Side-chain replacements in a minibinder for a Snodgrassella oxidoreductase

The target, an NAD(P)H-dependent oxidoreductase from Snodgrassella: MLIIIGHPDIEYSLVNKRWIEEVKKFPEKFTVHELYQSYPDGKIDVEKEQALVEVQGSLIWQFPVYWFNCPPLMKQWFDDVLTYGWAYGSRGTQLKDRKIGLAVSMGSLEQDYQAPYDLTAVLRPYEMTLHYVKANYQGAFSLFGANTDASLVTITPQAINQSAADFIEFLNKFYNMLNHEQGY

The starting minibinder, 65 residues long: SLDVNPYSEELIATLAIAAKRGIELDELAGGDPEQARRIRAALDVLVKRIKSPKIRALFERMRDR

Here is the predicted structure of the unmutated complex.
Amino acid sequence: MLIIIGHPDIEYSLVNKRWIEEVKKFPEKFTVHELYQSYPDGKIDVEKEQALVEVQGSLIWQFPVYWFNCPPLMKQWFDDVLTYGWAYGSRGTQLKDRKIGLAVSMGSLEQDYQAPYDLTAVLRPYEMTLHYVKANYQGAFSLFGANTDASLVTITPQAINQSAADFIEFLNKFYNMLNHEQGY
Amino acid sequence: SLDVNPYSEELIATLAIAAKRGIELDELAGGDPEQARRIRAALDVLVKRIKSPKIRALFERMRDR
């Protein structure tokens, strides 16, 4: 399983850093790829990114939600890597039937994400992207109240630690389902 | 010069690109027999972990050639 992480300031993230630390305990199962660390100049190597995806089974796109969207380099990954003839078009089948999930953190509280501006609405562009490339969307793992400014954090350290265990359970759910196919 | 850690996303990507391009293991090692042995050992680990039969076959061919 490949986990692609688009966090511009991972070292200051209480939640995304903690999730990565937990995932890295199982390197035989999970490959972690940090976009901002890999591309500090913002120049994505498309061939390399596509090769990483092709080698791996299922995928996770992990990012903090900033201004109801992903950080810029994560958006650039979508724009540059999801090319015609690779991700879409009649020959573009690399993501077809592939199990793909989201892992997102929000600084705001869940109560601040109410209809018509709920989390489902915020994540719909990613769901539409996955539908267009014919992937098998596995849903989103999410945590609210996880601000990068420690003075604004509204969740406890215990809740953060529990979320890391819950994240591994989420990943294992469709990791275990991939035992028999490239269709993931 | 190549870090030969089979858990590294960098190595996995480099080997996948080389295998798809048909680059031989000895060429990738720059003619260094010790580097070739390290790359072959990493391929042994990766072949056992990769679930895709197509990608596994590419790595097996690279390892065995």

The site centres on a helical stretch of the target, where nonpolar A51, L52 and V55 lie among charged E47, K48 and E54. Nearby are a strand carrying T31, V32 and H33 and a loop carrying P27 and E28.

In the starting design, I12, A13 and I17 of binder helix 1 rest against the helical stretch, while binder E10, K20 and R21 form salt bridges with target K48, E54 and E47, respectively. Binder Y7 lies against target P27 and E28, and binder I50 and I55 both meet target V55.

All structures and effects on binding here are computed, so they are presumably reasonable guesses and not measurements. Each variant is made from, and compared with, the best design so far, called the reference.

1. Are E9→K, I12→K and I17→N together affinity-enhancing, affinity-reducing or neutral? They are predicted to be strongly affinity-reducing. All three lie in binder helix 1. In the reference, I12 sits against target L52 and V55, I17 against target E47, K48 and A51, and E9 only grazes the target strand and L52. The variant cannot be placed reliably on the target. Trading two hydrophobic side chains for a charged and a polar one plausibly spoils the packing, but no single replacement can be blamed.

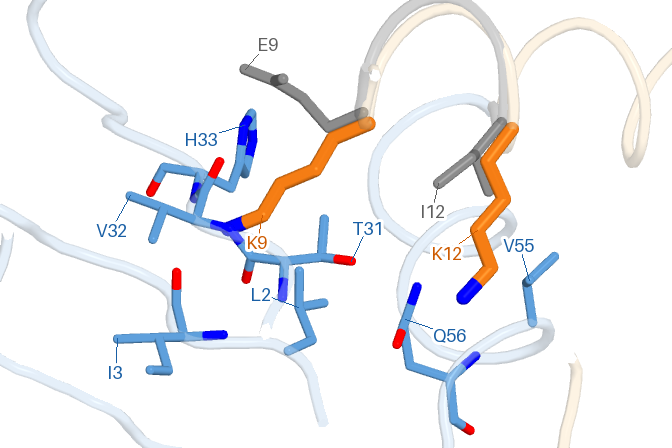
E9→K and I12→K laid onto the reference pose, with old side chains in gray, new ones in orange and target residues, including T31, H33 and V55, in blue. Only one of the repeated predictions is pictured each time, with dashes for its possible hydrogen bonds; the discussion ignores those that don't recur across predictions.

2. How does the R49→V variant bind compared with the reference? It is expected to bind far more weakly. R49, in binder helix 3, makes only glancing contact with target P27, E28 and T31, yet with valine no dependable binding arrangement emerges. Such light contacts hardly explain so large a loss. One possibility is that this edge of the site needs a long side chain able to donate hydrogen bonds.

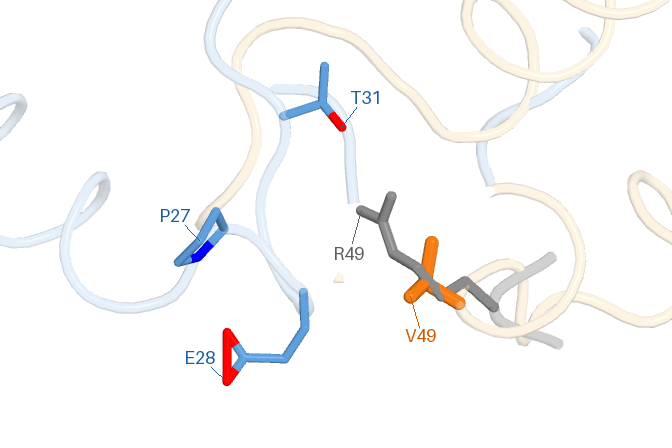
R49→V laid onto the reference pose, beside target P27, E28 and T31.

3. Would I17→Y, R49→Y and S52→Q make the binder better? Probably not; the prediction is much worse. Bulky aromatic rings replace binder I17, which lies on target E47, K48 and A51, and binder R49, which skims target P27, E28 and T31. S52, in a binder loop, has no lasting target contact to lose. The variant's position is too uncertain to show new contacts, and the three effects cannot be separated.

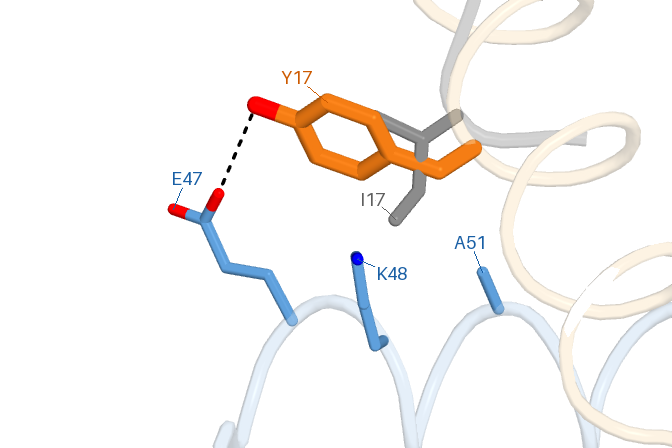
I17→Y with target E47, K48 and A51.

4. If A16→L, I17→M and K51→Y are made, is the result a stronger or weaker binder? Much weaker, by prediction. In the reference, A16 of binder helix 1 just reaches target A51 and V55, I17 is seated on the target helix, and binder loop residue K51 brushes target N179. The variant finds no convincing fit. Leucine and methionine keep helix 1 hydrophobic, so shape or crowding may be the trouble, although the tyrosine could equally be responsible.

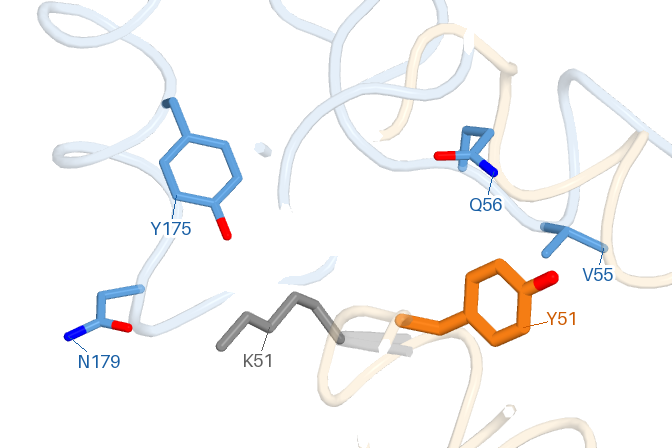
K51→Y laid onto the reference pose, near target V55, Q56, Y175 and N179.

5. Which direction does binding move with I17→Y alone? Nowhere; predicted binding stays about flat. The binder does adopt a different pose, in which the tyrosine has no consistent target contact, whereas isoleucine touches target E47, K48 and A51. The tie therefore does not show that tyrosine fits the original interface. It does suggest that the loss in variant 3 involves the other replacements. The starting design remains the reference.

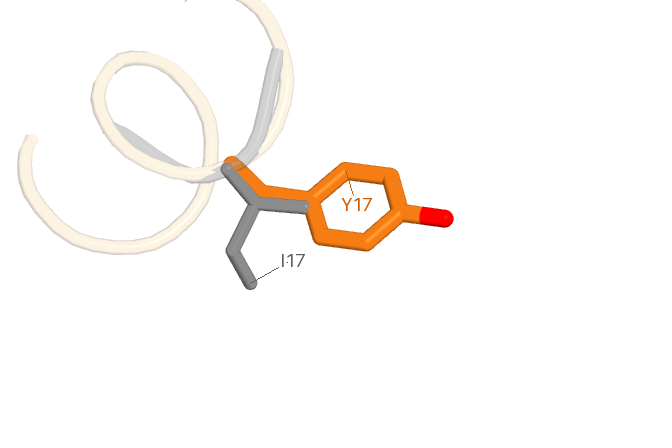
I17→Y with the old binder laid onto the new pose, and no target residue close enough to be drawn.

6. Is A13→N affinity-enhancing, affinity-reducing or neutral? It is computed to reduce affinity sharply. A13, in binder helix 1, tucks its methyl group against target K48 and L52, and with asparagine there is no trustworthy placement of the binder. A likely reason is that the helices approach too closely here for a larger, polar group, which would also need hydrogen-bond partners once shielded from water.

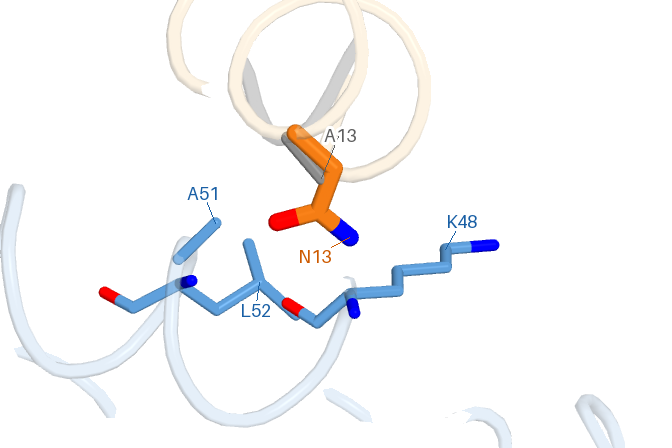
A13→N laid onto the reference pose, with target K48, A51 and L52.

7. How does the E9→S variant bind compared with the reference? It is predicted to bind more tightly. Glutamate at this helix 1 position only skirts target T31, V32, H33 and L52, whereas serine hydrogen-bonds to H33 and nestles against H33 and L52. A short hydroxyl side chain seems to suit this spot better than a long, charged one. Elsewhere, binder K51 gains contact with target Y184, while binder A13 parts from target L52 and binder I55 from target E54. This variant becomes the reference.

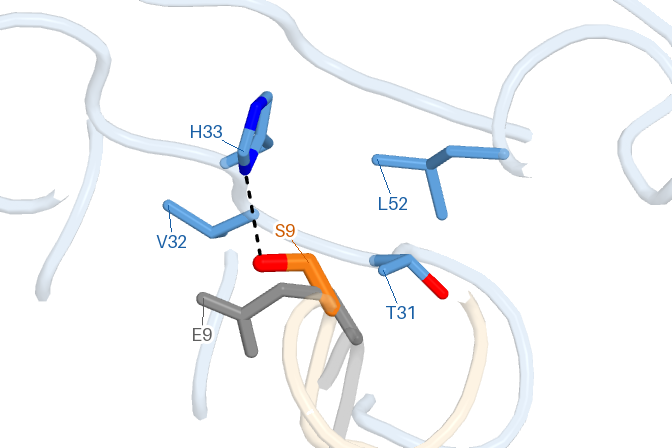
E9→S with target T31, V32, H33 and L52.

8. Would K51→P make the binder better? Probably not; as modelled, it looks far worse. In the reference, this binder loop lysine lies against target N179 and Y184, and the proline variant has no well-defined position on the target. Proline restricts the backbone, and with its present neighbours the loop may be unable to accommodate that. The contacts alone do not establish a cause.

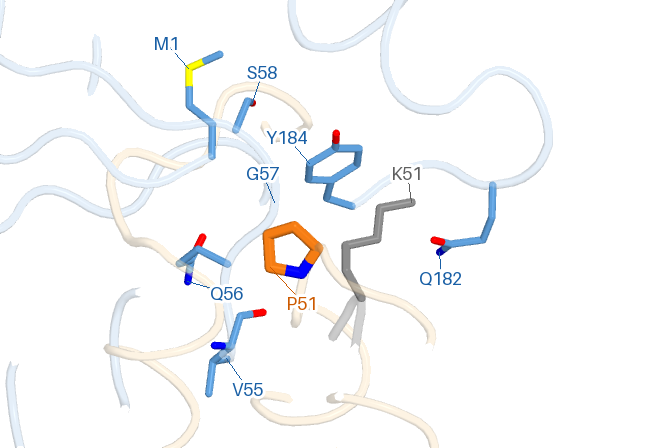
K51→P laid onto the reference pose, with target residues including V55, Q56, G57 and Y184.

9. If E10→D is made, is the result a stronger or weaker binder? Neither; its predicted binding is comparable to before. E10, in binder helix 1, pairs with target K48 in the starting design but has no steady partner in the current reference. The shorter aspartate forms a salt bridge with K48. The lack of benefit may reflect how little a surface ion pair gains when water competes for both charges. The reference keeps glutamate.

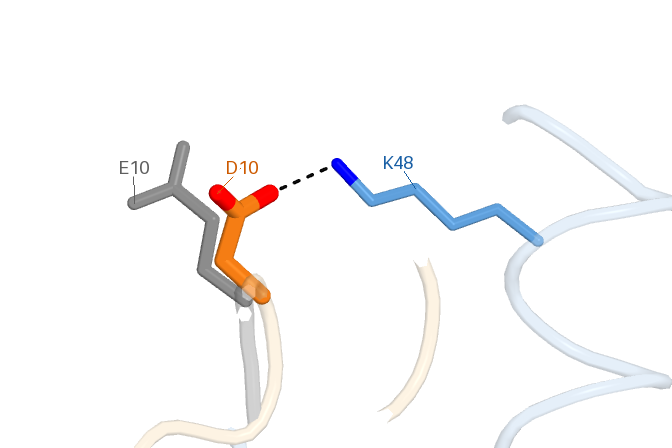
E10→D with target K48.

10. Which direction does binding move with I50→M? Upward, according to the prediction. The direct contact does not explain this, since isoleucine in this binder loop presses on target V55 and methionine scarcely reaches it. Around it, binder A16 and F59 gain contact with V55, and binder A13 regains target L52. In exchange, binder I12, I17 and K51 lose target V55, E47 and Y184, respectively. The benefit may come from a resettling of the whole interface. M50 joins S9 in the reference.

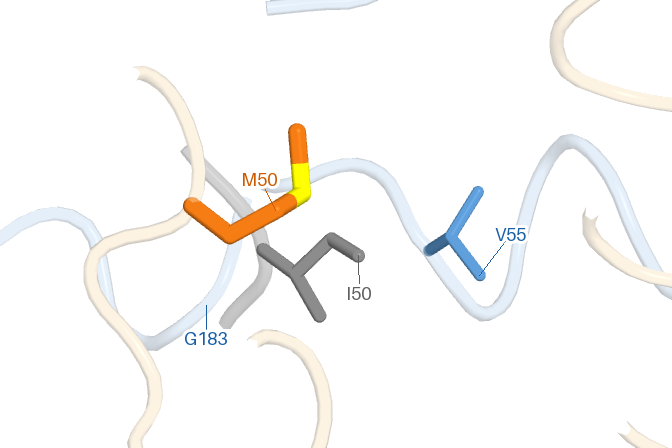
I50→M with target V55 and G183.

11. With M50 in place, is K51→P affinity-enhancing, affinity-reducing or neutral? It is predicted to be roughly neutral. Lysine now has only faint contact with target Y175 and E181, while proline settles against target V55, Q56 and G57. Binder I17 recovers target E47, and binder A13 loses target L52. This variant differs from variant 8 only at position 50, so tolerance of proline appears to depend on its neighbour in the loop. The reference is unchanged.

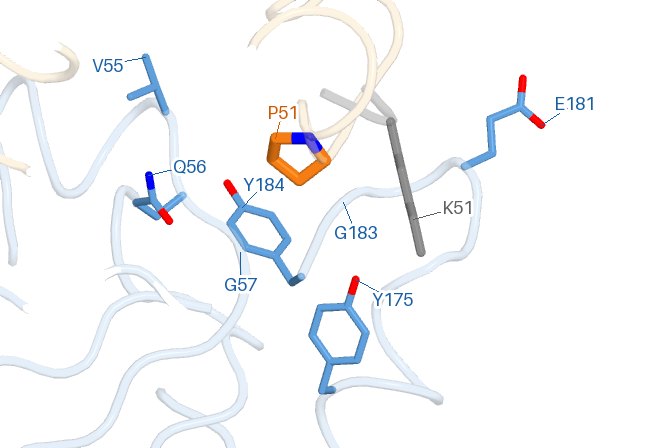
K51→P with target residues including V55, Q56, G57, Y175 and E181.

12. How does the variant with M50→T, K51→P and S52→N bind compared with the reference? It is expected to bind more tightly. In the binder loop, T50 rests on target V55, which methionine only grazes. P51 replaces lysine's light contacts with packing against target Q56, G57, E181 and Y184. Where serine meets target G183, N52 hydrogen-bonds to the backbone of target E54 and lies against Y184. Binder P53 also reaches Y184, and binder I12 and I17 regain target V55 and E47, although binder A13 loses target L52 and binder A16 eases off target A51 and V55. The loop seems to fit as a unit, and no replacement earns the credit alone. All three are carried forward.

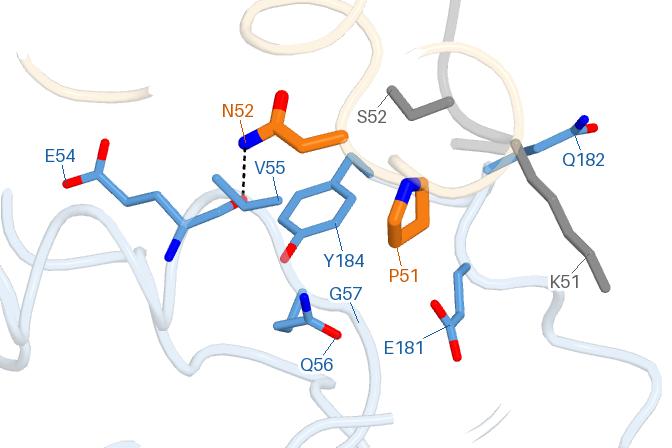
K51→P and S52→N with target residues including E54, Q56, G57, E181 and Y184.

13. Would P51→N make the binder better? Probably not; predicted binding looks about unchanged. Asparagine keeps the binder loop against target Q56 and G57, hydrogen-bonds to the backbone of G57, and makes a backbone-to-backbone hydrogen bond with target V55. It gives up proline's packing with target E181 and Y184, and binder I55 loses target V55. The new hydrogen bonds may roughly offset the lost packing. Proline stays in the reference.

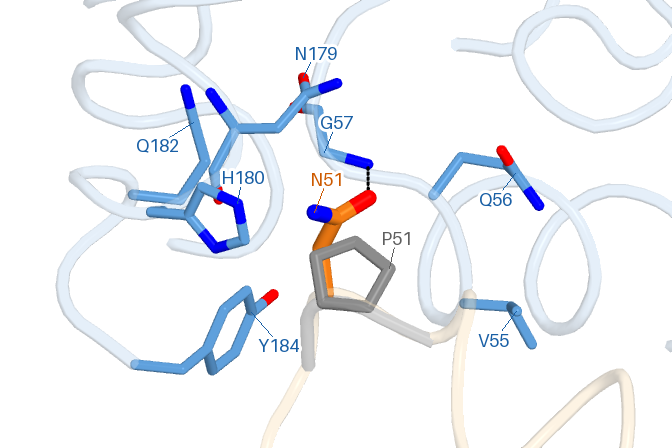
P51→N with target residues including V55, Q56, G57 and Y184.

14. If A16→P is made, is the result a stronger or weaker binder? Weaker, as computed. Alanine lightly touches target A51 and V55, and proline makes fuller contact with V55, but binder P51 loses target G57. Position 16 lies within binder helix 1, where proline cannot donate the usual backbone hydrogen bond. Strain in that helix plausibly outweighs the added contact, and alanine is retained.

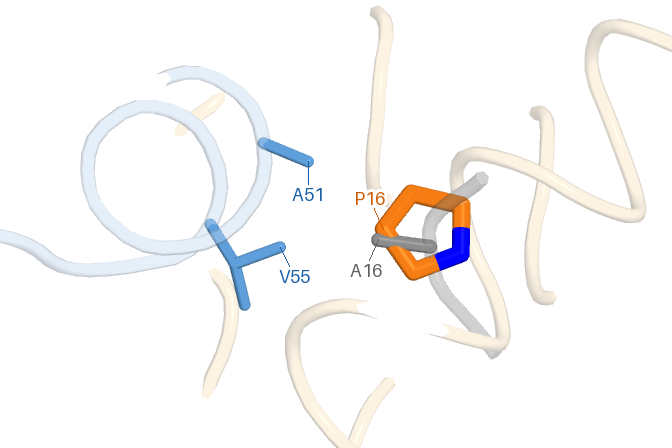
A16→P with target A51 and V55.

15. Which direction does binding move with T50→N? Downward, in the prediction. Threonine in the binder loop sits against target V55, which asparagine hardly reaches. Binder I12 also loses V55, and binder P51 loses target Q56 and G57, while binder A16 gains target A51 and V55. Looser contact with V55 is an incomplete explanation, because methionine loosens it too in variant 10. More probably, asparagine disturbs the seating of the neighbouring proline. Threonine is kept.

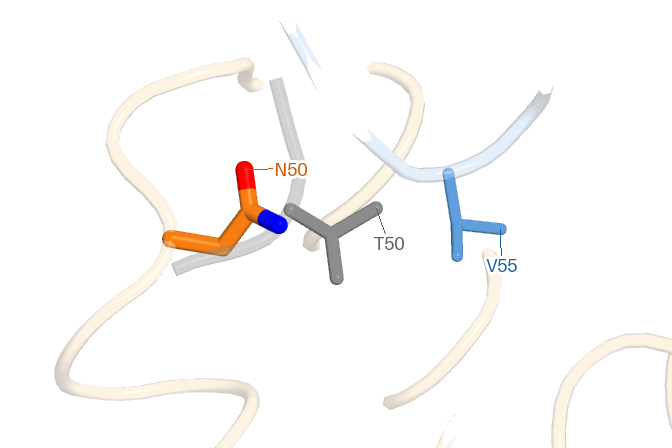
T50→N with target V55.

The best design overall is variant 12: SLDVNPYSSELIATLAIAAKRGIELDELAGGDPEQARRIRAALDVLVKRTPNPKIRALFERMRDR

It differs from the start by E9→S, I50→T, K51→P and S52→N, and is predicted to bind far better, with a confidently modelled interface.

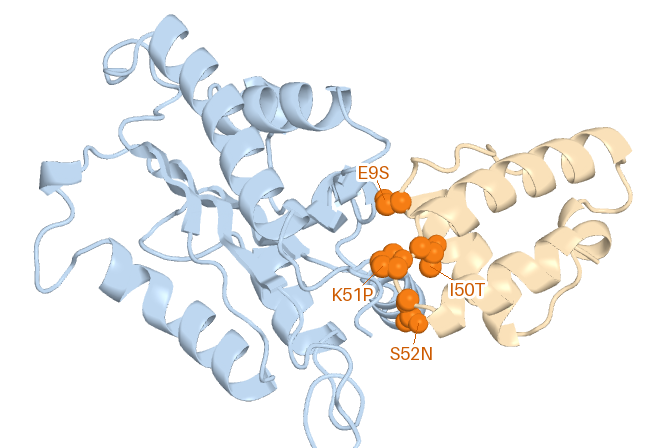
The final complex, with the target in pale blue, the binder in pale orange and the side chains that differ from the start as orange spheres.

Against this target, the predictions favor a binder helix with a closely fitting nonpolar face: isoleucine at 12 and 17 and a small alanine at 13, covering target K48, A51, L52 and V55. They favor serine at binder position 9, hydrogen-bonded to target H33. Binder K20 and R21 pair with target E54 and E47, binder Y7 covers target P27 and E28, and binder I55 and F59 help enclose target V55, though no variant tests these positions.

Further along the binder, the predictions favor arginine at 49, which in the final design hydrogen-bonds to target T31 and the backbone of P27 and E28. They favor threonine, proline and asparagine together at 50 to 52, fitted against target E54 to G57 and Y184, with asparagine a comparable option at 51.

They weigh against asparagine at binder positions 13 and 50, proline at 16, valine at 49, and making several positions on the nonpolar face polar at once. Proline at 51 needs judging together with its neighbours, and an added salt bridge or hydrogen bond does not by itself promise tighter predicted binding.